# Interface changes in a minibinder against a DUF4258 protein

The target is a DUF4258 domain-containing protein from the Microgenomates group.

Target sequence: MIKKNMKAIYTNHAEKKLNLLKLSKIKVNKKIIEKIISNPLHKDTVSDYPKIIASGILDKNHIIRIVYKIENDIITVITCYPAQKGRYFI

Starting binder sequence: MKKYTKVIVKVDGKELKADAPNLFVVINDDDVIEVIIDYPSDDRSYGYDGSVLIKIDPKKEEEIVETEDGKFKVKLTKHKDYLEIDIEKIN

The two are predicted to dock like this:
């Protein structure tokens, strides 16, 4: 269970991905990432176990998928990537 | 720009699905096509080697795009109902 005050850290890859996405038309930032992790539309705990994939709405045509793990009450964000709506569960 | 319903992307001669986790294409109504390529790493369970964003001018048949991760030769082939994007890493 994700608690609202749980600390999130980001791998070097996740940081680079977020900087890259800021330069694209797909605007994603850490606030959006952490909001989606705490209240996702869909949470996949199976496909990339022990990593967790949270999905949330980004715009009318796209979702964002966030790959993370939890260790010792710390969320580590590994990467994120956009996808078309309906591709993974919706 | 014409809105395409299908995009085929080839990276170094290998076709990748546009909606796969390691390849995303954003085509919109303005003058830029954005291709995002994730390079998964074989290093442990956290392993991603990196990501690259390639911004493509849809009015050019061919161009060289420089990114912080290298140079890419990009060729666009516009078919009746789909767009073909050939990307070759040259550095």
């Amino acid at each position: 269970m994700i608690k609202k005050n749980m600390k999130a850290i980001y791998t070097n890859h996740a940081e680079k991905k977020l900087n890259l996405l800021k330069l694209s038309k797909i605007k994603v930032n850490k606030k959006i990432i952490e909001k989606i992790i705490s209240n996702p539309l869909h949470k996949d705990t199976v496909s990339d176990y022990p990593k967790i994939i949270a999905s949330g709405i980004l715009d009318k045509n796209h979702i964002i998928r966030i790959v993370y793990k939890i260790e010792n009450d710390i969320i580590t964000v590994i990467t994120c990537y956009p996808a078309q709506k309906g591709r993974y569960f919706i | 720009m014409k809105k395409y319903t299908k995009v085929i992307v080839k990276v170094d001669g290998k076709e990748l699905k546009a909606d796969a986790p390691n390849l995303f294409v954003v085509i919109n109504d303005d003058d830029v096509i954005e291709v995002i390529i994730d390079y998964p790493s074989d290093d442990r369970s956290y392993g991603y080697d990196g990501s690259v964003l390639i911004k493509i001018d849809p009015k050019k048949e061919e161009e060289i795009v420089e990114t912080e991760d290298g140079k890419f030769k990009v060729k666009l082939t516009k078919h009746k109902d789909y767009l073909e994007i050939d990307i070759e890493k040259i550095n």

All structures and binding effects described here are computed, not measured.

## The target helix and the Lys25 loop

The first variant swaps binder serine 51 to proline, in a loop where the serine rests against target Lys17. The swap is a predicted non-event for binding, and the starting design remains the parent sequence. Pro51 reaches target His13, Lys16, Lys17 and Leu20, but the binder shifts and gives up contacts elsewhere, which may cancel the benefit.

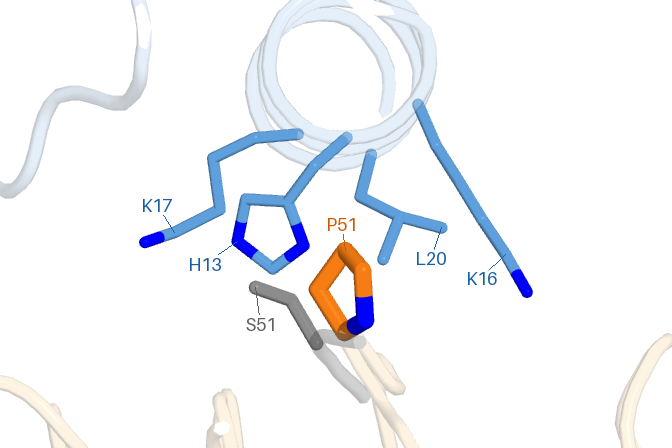
Serine 51 to proline, with the old side chain gray, the new one orange, and target His13, Lys16, Lys17 and Leu20 blue. Here and below, any dashes link polar atoms that lie close in one sampled model; the text goes by what most predictions agree on, which may be fewer bonds.

The next variant changes aspartate 19 to isoleucine, alanine 20 to glycine and glutamate 34 to leucine. The Asp19 backbone hydrogen-bonds to target Arg87, Ala20 has no stable partner, and Glu34 lies against target Ser24 and Lys25, bonding to the latter's backbone. This variant is predicted to bind less strongly and is dropped. It cannot be placed reliably on the target, so contacts offer no explanation.

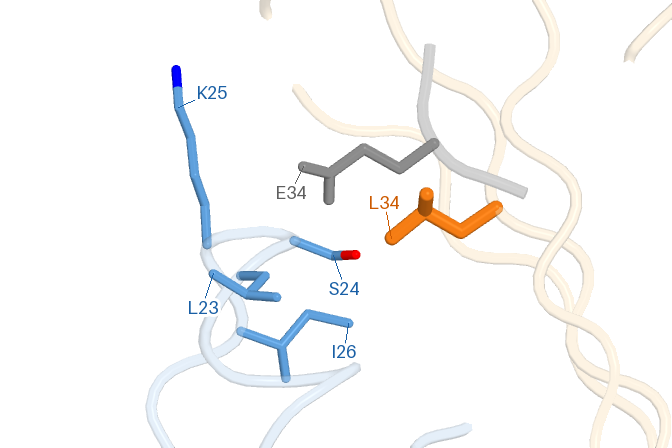
Glutamate 34 to leucine, with target Leu23, Ser24, Lys25 and Ile26.

Asparagine 28 to aspartate alters a residue on the binder's third strand that touches target Lys25. Against the parent sequence, its computed binding is judged better, and the swap is kept. Asp28 forms a salt bridge with Lys25, so the gain probably comes from adding a complementary charge with almost no change in shape.

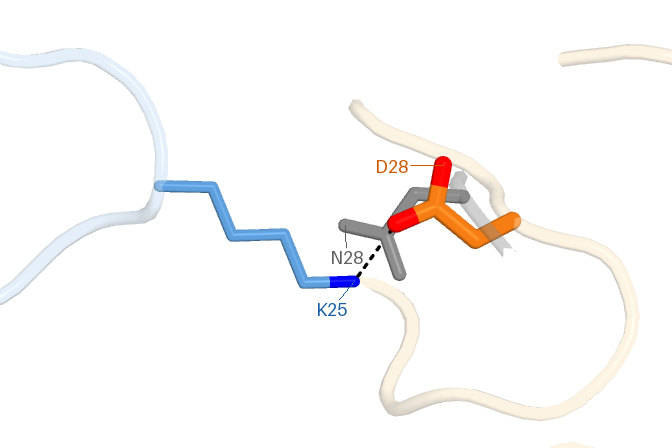
Asparagine 28 to aspartate, beside target Lys25.

## The binder loops

Threonine 5 to aspartate, alanine 20 to proline and serine 51 to proline come together. Thr5 makes no lasting contact, Ala20 now touches target Tyr81, and Ser51 meets target Lys17. With these swaps, predicted affinity climbs, and all are carried forward. In a shifted pose, Pro20 contacts target Tyr81, Ala83 and Tyr88, with a backbone hydrogen bond to Tyr88, while Pro51 covers target Lys16, Lys17 and Leu20. Proline may stiffen these loops while supplying nonpolar surface, although Pro51 alone was neutral earlier.

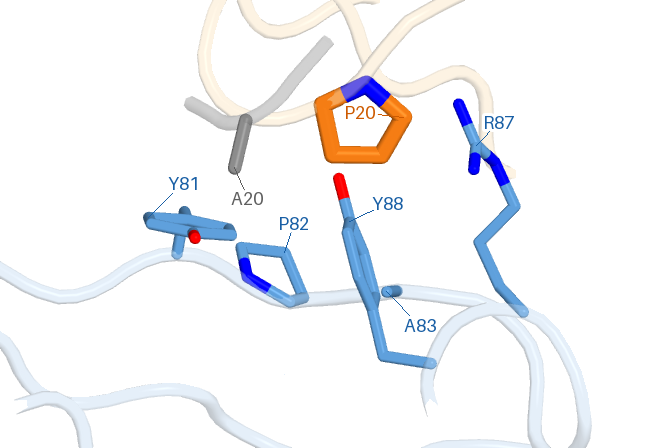
Alanine 20 to proline, with target Tyr81, Ala83 and Tyr88.

Another variant changes lysine 2 to glutamate, aspartate 29 to glutamate and proline 51 to lysine. Lys2 grazes target Gln84, Asp29 pairs with target Lys25, and Pro51 sits on the target helix. In a word, the prediction is worse, and by a wide margin, so the parent sequence stays. No dependable pose emerges, though a lysine facing target Lys16 and Lys17 could be repelled.

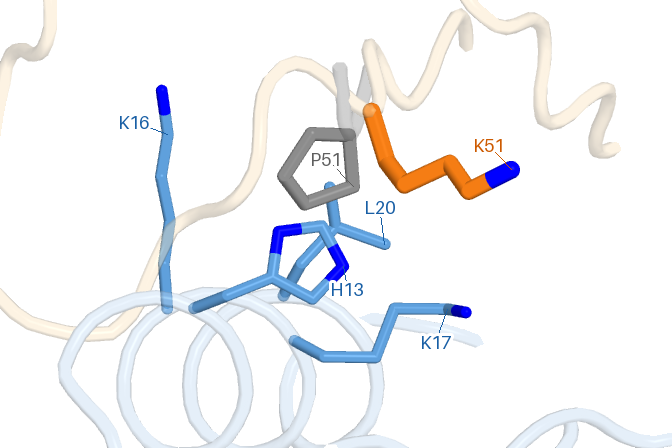
Proline 51 to lysine, overlaid on the earlier pose near target Lys16, Lys17 and Leu20.

## The binder strands

Aspartate 28 to arginine is combined with isoleucine 36 to leucine and lysine 55 to arginine. In this parent, Asp28 only brushes target His62, Ile36 touches target Leu20, and Lys55 hydrogen-bonds to the backbone of target Leu23. In the modelled complex the combination is affinity-reducing, and it is set aside. Arg55 keeps the bond, Leu36 moves to target Lys17 and Leu21, and Arg28 lies against target Lys25. That meeting of positive charges may contribute, as may the loss of binder Val32's backbone bond to Lys25.

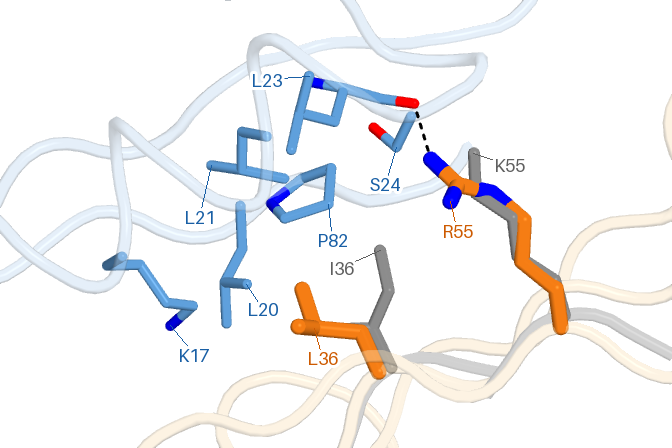
Isoleucine 36 to leucine and lysine 55 to arginine, with target Lys17, Leu20, Leu21 and Leu23.

Isoleucine 27 to leucine and isoleucine 33 to leucine alter strand residues with no consistent target contact. The pair is a large predicted loss for binding and is not kept. Neither leucine engages the target, yet binder Phe24 loses target Gln84 and binder Val32 loses its bond to target Lys25. The effect may be indirect: isoleucine's beta-branched side chain favors strands and could help hold the sheet in its binding shape.

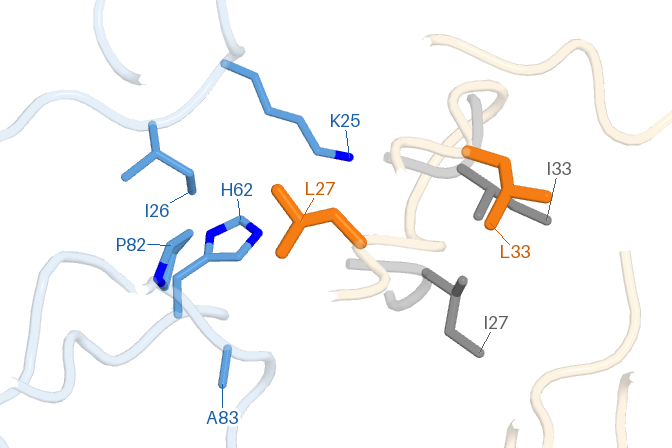
Isoleucines 27 and 33 to leucine, with the old binder overlaid on the new pose near target Lys25, Ile26 and His62.

## The Tyr81 face and its surroundings

Aspartate 19 to alanine, proline 21 to tyrosine and proline 51 to phenylalanine all fall in loops. Asp19 forms a salt bridge with target Arg87, Pro21 touches target Tyr81, and Pro51 rests on the target helix. The variant is expected to bind far less strongly and is discarded. Its placement is uncertain, so crowding by the aromatic rings and loss of the charge pair are only possible causes.

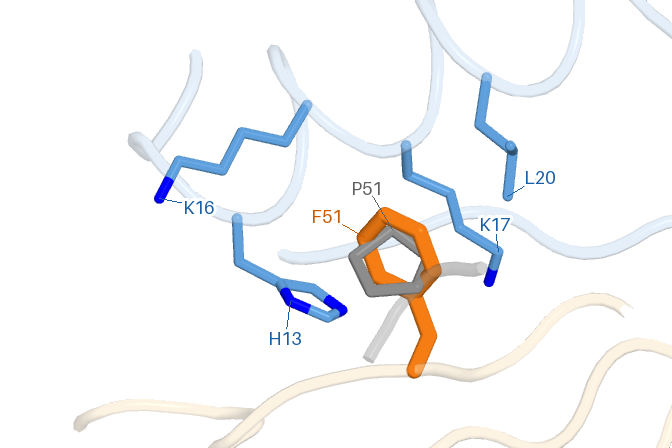
Proline 51 to phenylalanine, with target His13, Lys16, Lys17 and Leu20.

The following variant swaps lysine 6 to glutamate, proline 21 to glutamate and valine 26 to glutamine. Lys6 has no regular partner, Pro21 meets target Tyr81, and Val26 meets target Lys25 and Ile26. Its computed binding is judged better than the parent's, and it becomes the parent sequence. Glu21 and Gln26 keep the same neighbors, Glu6 stays unengaged, and binder Pro20 gains target Arg87 as binder Asp19 loses it. These contacts do not clearly explain the gain, but added negative charge may suit the lysine-rich target.

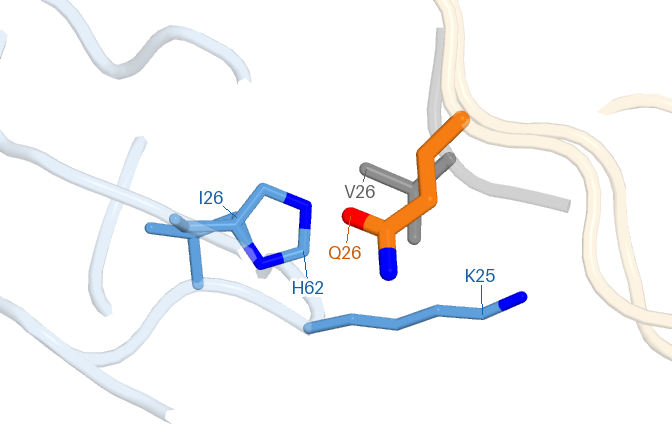
Valine 26 to glutamine, with target Lys25, Ile26 and His62.

Proline 20 to isoleucine accompanies glutamate 21 to glutamine and phenylalanine 24 to tyrosine. Pro20 nestles among target Tyr81, Ala83, Arg87 and Tyr88, Glu21 touches Tyr81, and Phe24 covers target Ile26, Pro82 and Ala83. Here predicted affinity slips, and the parent is retained. Tyr24 adds a hydrogen bond to target His62 and Gln21 keeps Tyr81, but Ile20 only skims the proline's site. Looser packing there may outweigh the new bond.

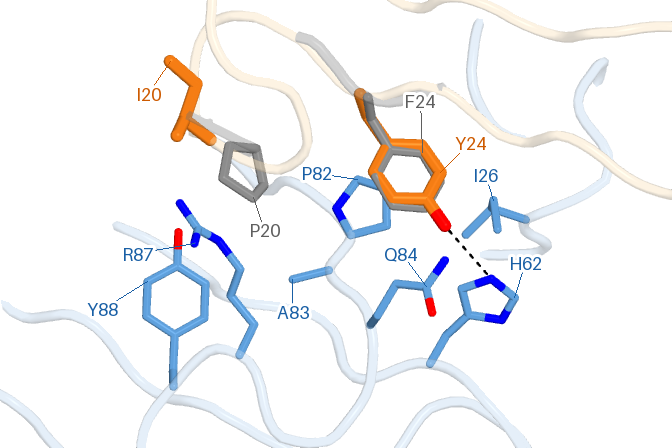
Phenylalanine 24 to tyrosine and proline 20 to isoleucine, with target His62, Pro82, Arg87 and Tyr88.

Next come phenylalanine 24 to leucine, aspartate 31 to serine and leucine 53 to serine. Phe24 occupies the patch around target Pro82, Asp31 pairs with target Lys25, and Leu53 lies along target Leu20, Leu23 and Ser24. Put briefly, predicted binding is much worse, and the swaps are dropped. The pose shifts, Leu24 makes only glancing contacts, Ser31 loses the salt bridge, and Ser53 retains just Leu20. The smaller side chains probably leave the target's hydrophobic surface poorly covered.

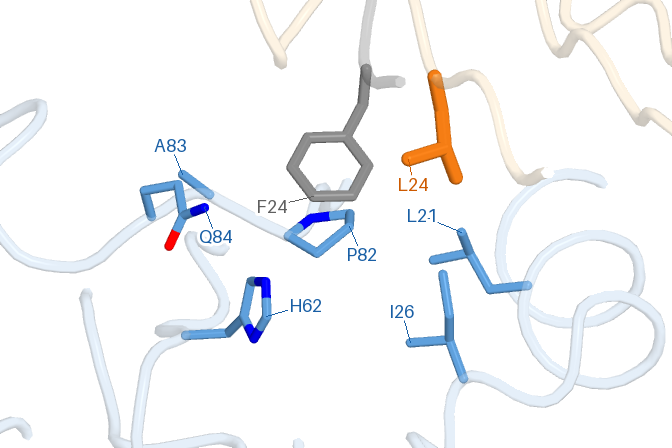
Phenylalanine 24 to leucine, with target Leu21, Ile26, Pro82 and Ala83.

Proline 20 to alanine is joined by aspartate 31 to glutamate and aspartate 38 to glutamine. Pro20 sits by target Tyr81 and Tyr88, Asp31 pairs with target Lys25, and Asp38 has a hydrogen bond to target His13 and a salt bridge to target Lys17. For the modelled complex this is a strongly affinity-reducing change, and it is not adopted. Ala20 keeps most of the proline's partners, whereas Glu31 disengages and Gln38 scarcely reaches His13 and Lys17. The lost polar interactions are the likelier cause.

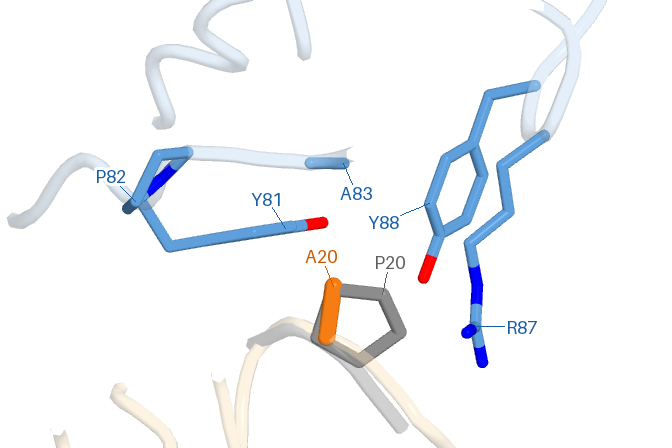
Proline 20 to alanine, with target Tyr81, Ala83, Arg87 and Tyr88.

## The amino terminus and the charged contacts

Lysine 3 to glutamate is paired with glutamate 34 to asparagine. Lys3 has no settled contact, while Glu34 touches target Ser24 and Lys25 and bonds to the Lys25 backbone. The pair is a predicted gain for binding and enters the parent sequence. Glu3 hydrogen-bonds to target His62 and Gln84, and binder Met1 settles on target Leu58 and His62. Asn34 keeps only Ser24, whose backbone now bonds to binder Gln26. Anchoring the amino terminus plausibly outweighs the contacts lost around Lys25, though neither swap is tested alone.

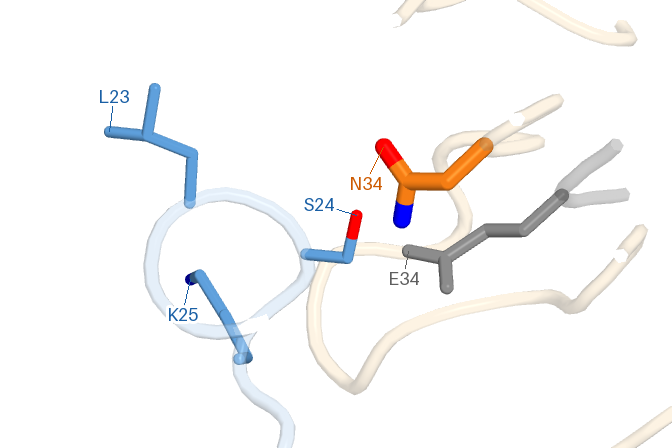
Glutamate 34 to asparagine, with target Leu23, Ser24 and Lys25.

A further variant changes glutamate 3 to asparagine, glutamate 21 to tryptophan and aspartate 38 to leucine. Glu3 holds target His62 and Gln84, Glu21 touches target Tyr81, and Asp38 holds target His13 and Lys17. By prediction it binds far less strongly, and it is set aside. The binder docks differently, with Asn3 free and both Trp21 and Leu38 against target Ile26 and Pro82. Trading polar anchors for hydrophobic groups may favor this other arrangement.

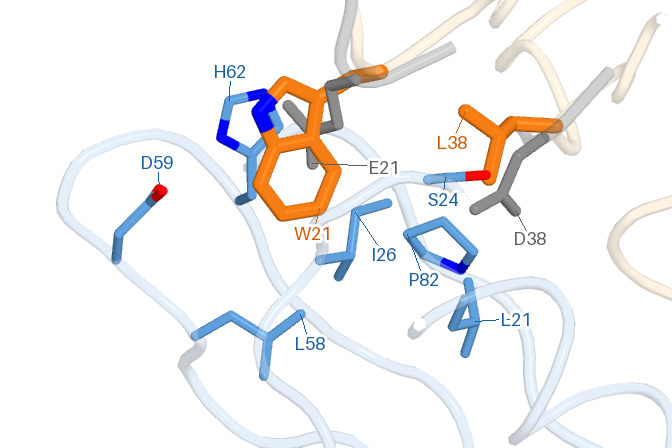
Glutamate 21 to tryptophan and aspartate 38 to leucine, with the old binder overlaid on the new pose near target Ile26, His62 and Pro82.

Aspartate 28 to phenylalanine comes with glycine 50 to serine and glutamate 68 to tyrosine. Asp28 touches target Lys25, Gly50 grazes target His13, and Glu68 forms a salt bridge with target Lys16. Computed binding is judged far worse than that of the parent sequence, which stands. Neither aromatic residue finds a partner, Ser50 remains marginal, and binder Met1 and Glu3 lose target His62. Removing acids beside target lysines is a plausible cause.

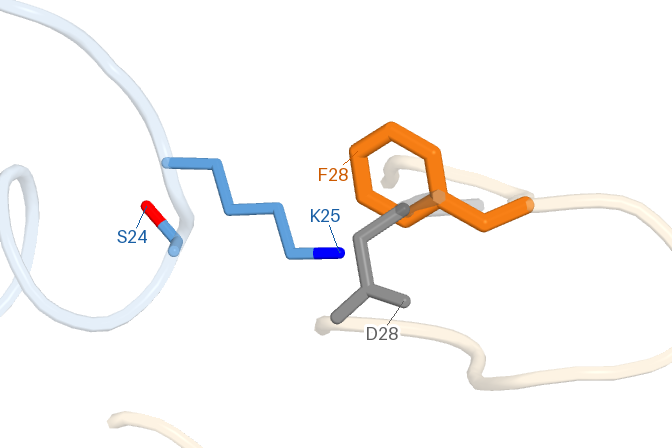
Aspartate 28 to phenylalanine, with the old binder overlaid on the new pose near target Ser24 and Lys25.

Methionine 1 to leucine is combined with proline 20 to arginine and aspartate 38 to lysine. Met1 contacts target Ile26, Leu58 and His62, Pro20 lies by target Tyr81 and Arg87, and Asp38 pairs with target Lys17. With these swaps, predicted affinity falls steeply, and none is kept. No trustworthy pose results, but positive charges near Arg87 and Lys17 would be expected to meet repulsion.

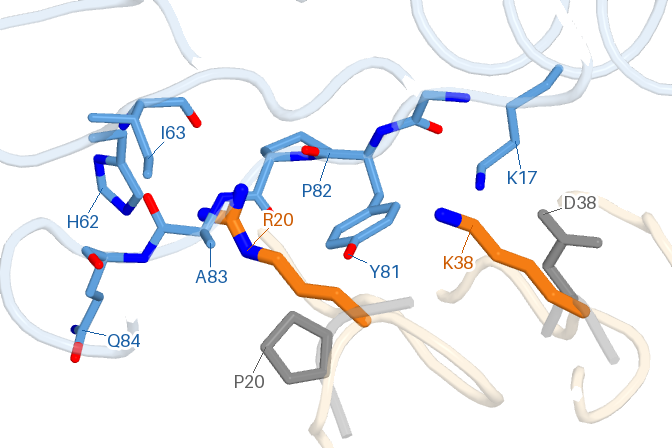
Aspartate 38 to lysine and proline 20 to arginine, overlaid on the earlier pose near target Lys17, Tyr81 and Ala83.

## The whole interface

The best design is the variant that introduces Glu3 and Asn34, and it also inherits Asp5, Glu6, Pro20, Glu21, Gln26, Asp28 and Pro51. Its predicted binding is far better than the starting design's, and its interface is modelled with confidence.

Final binder sequence: MKEYDEVIVKVDGKELKADPENLFVQIDDDDVINVIIDYPSDDRSYGYDGPVLIKIDPKKEEEIVETEDGKFKVKLTKHKDYLEIDIEKIN

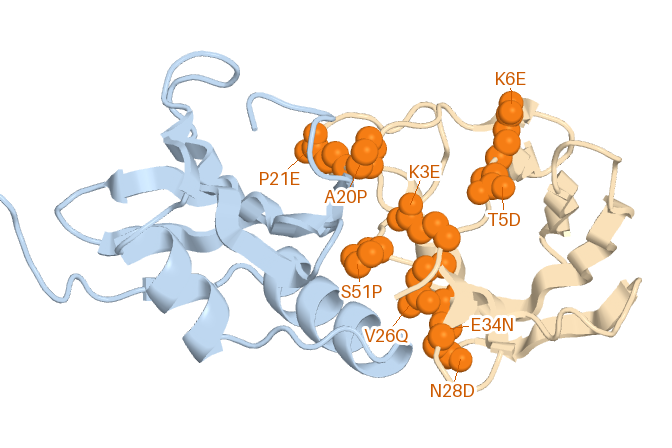
The final complex, with the target pale blue, the binder pale orange and side chains that differ from the start as orange spheres.

The predictions favor close nonpolar packing bordered by acidic residues. The packing comes from a compact Pro20 against target Tyr81 and Tyr88, an aromatic Phe24 on target Ile26 and Pro82, and Met1 on target Leu58. Binder Ile36, Pro51 and Leu53 cover the target helix around Leu20.

At the border, the predictions favor Asp38 facing target His13 and Lys17, Glu68 and Asp69 facing target Lys16, Asp28 and Asp30 near target Lys25, and Glu3 at target His62 and Gln84. Binder Gln26 and Lys55 donate hydrogen bonds to the target backbone.

Variants fare worse in prediction when they put positive charge at binder positions 20, 28, 38 or 51, add aromatic bulk at 21, 28, 51 or 68, shrink Phe24 and Leu53, or replace Asp38 or the strand isoleucines 27 and 33. Only the gain from Asp28 is isolated by a single swap, so the other preferences are inferences from combined changes and modelled contacts.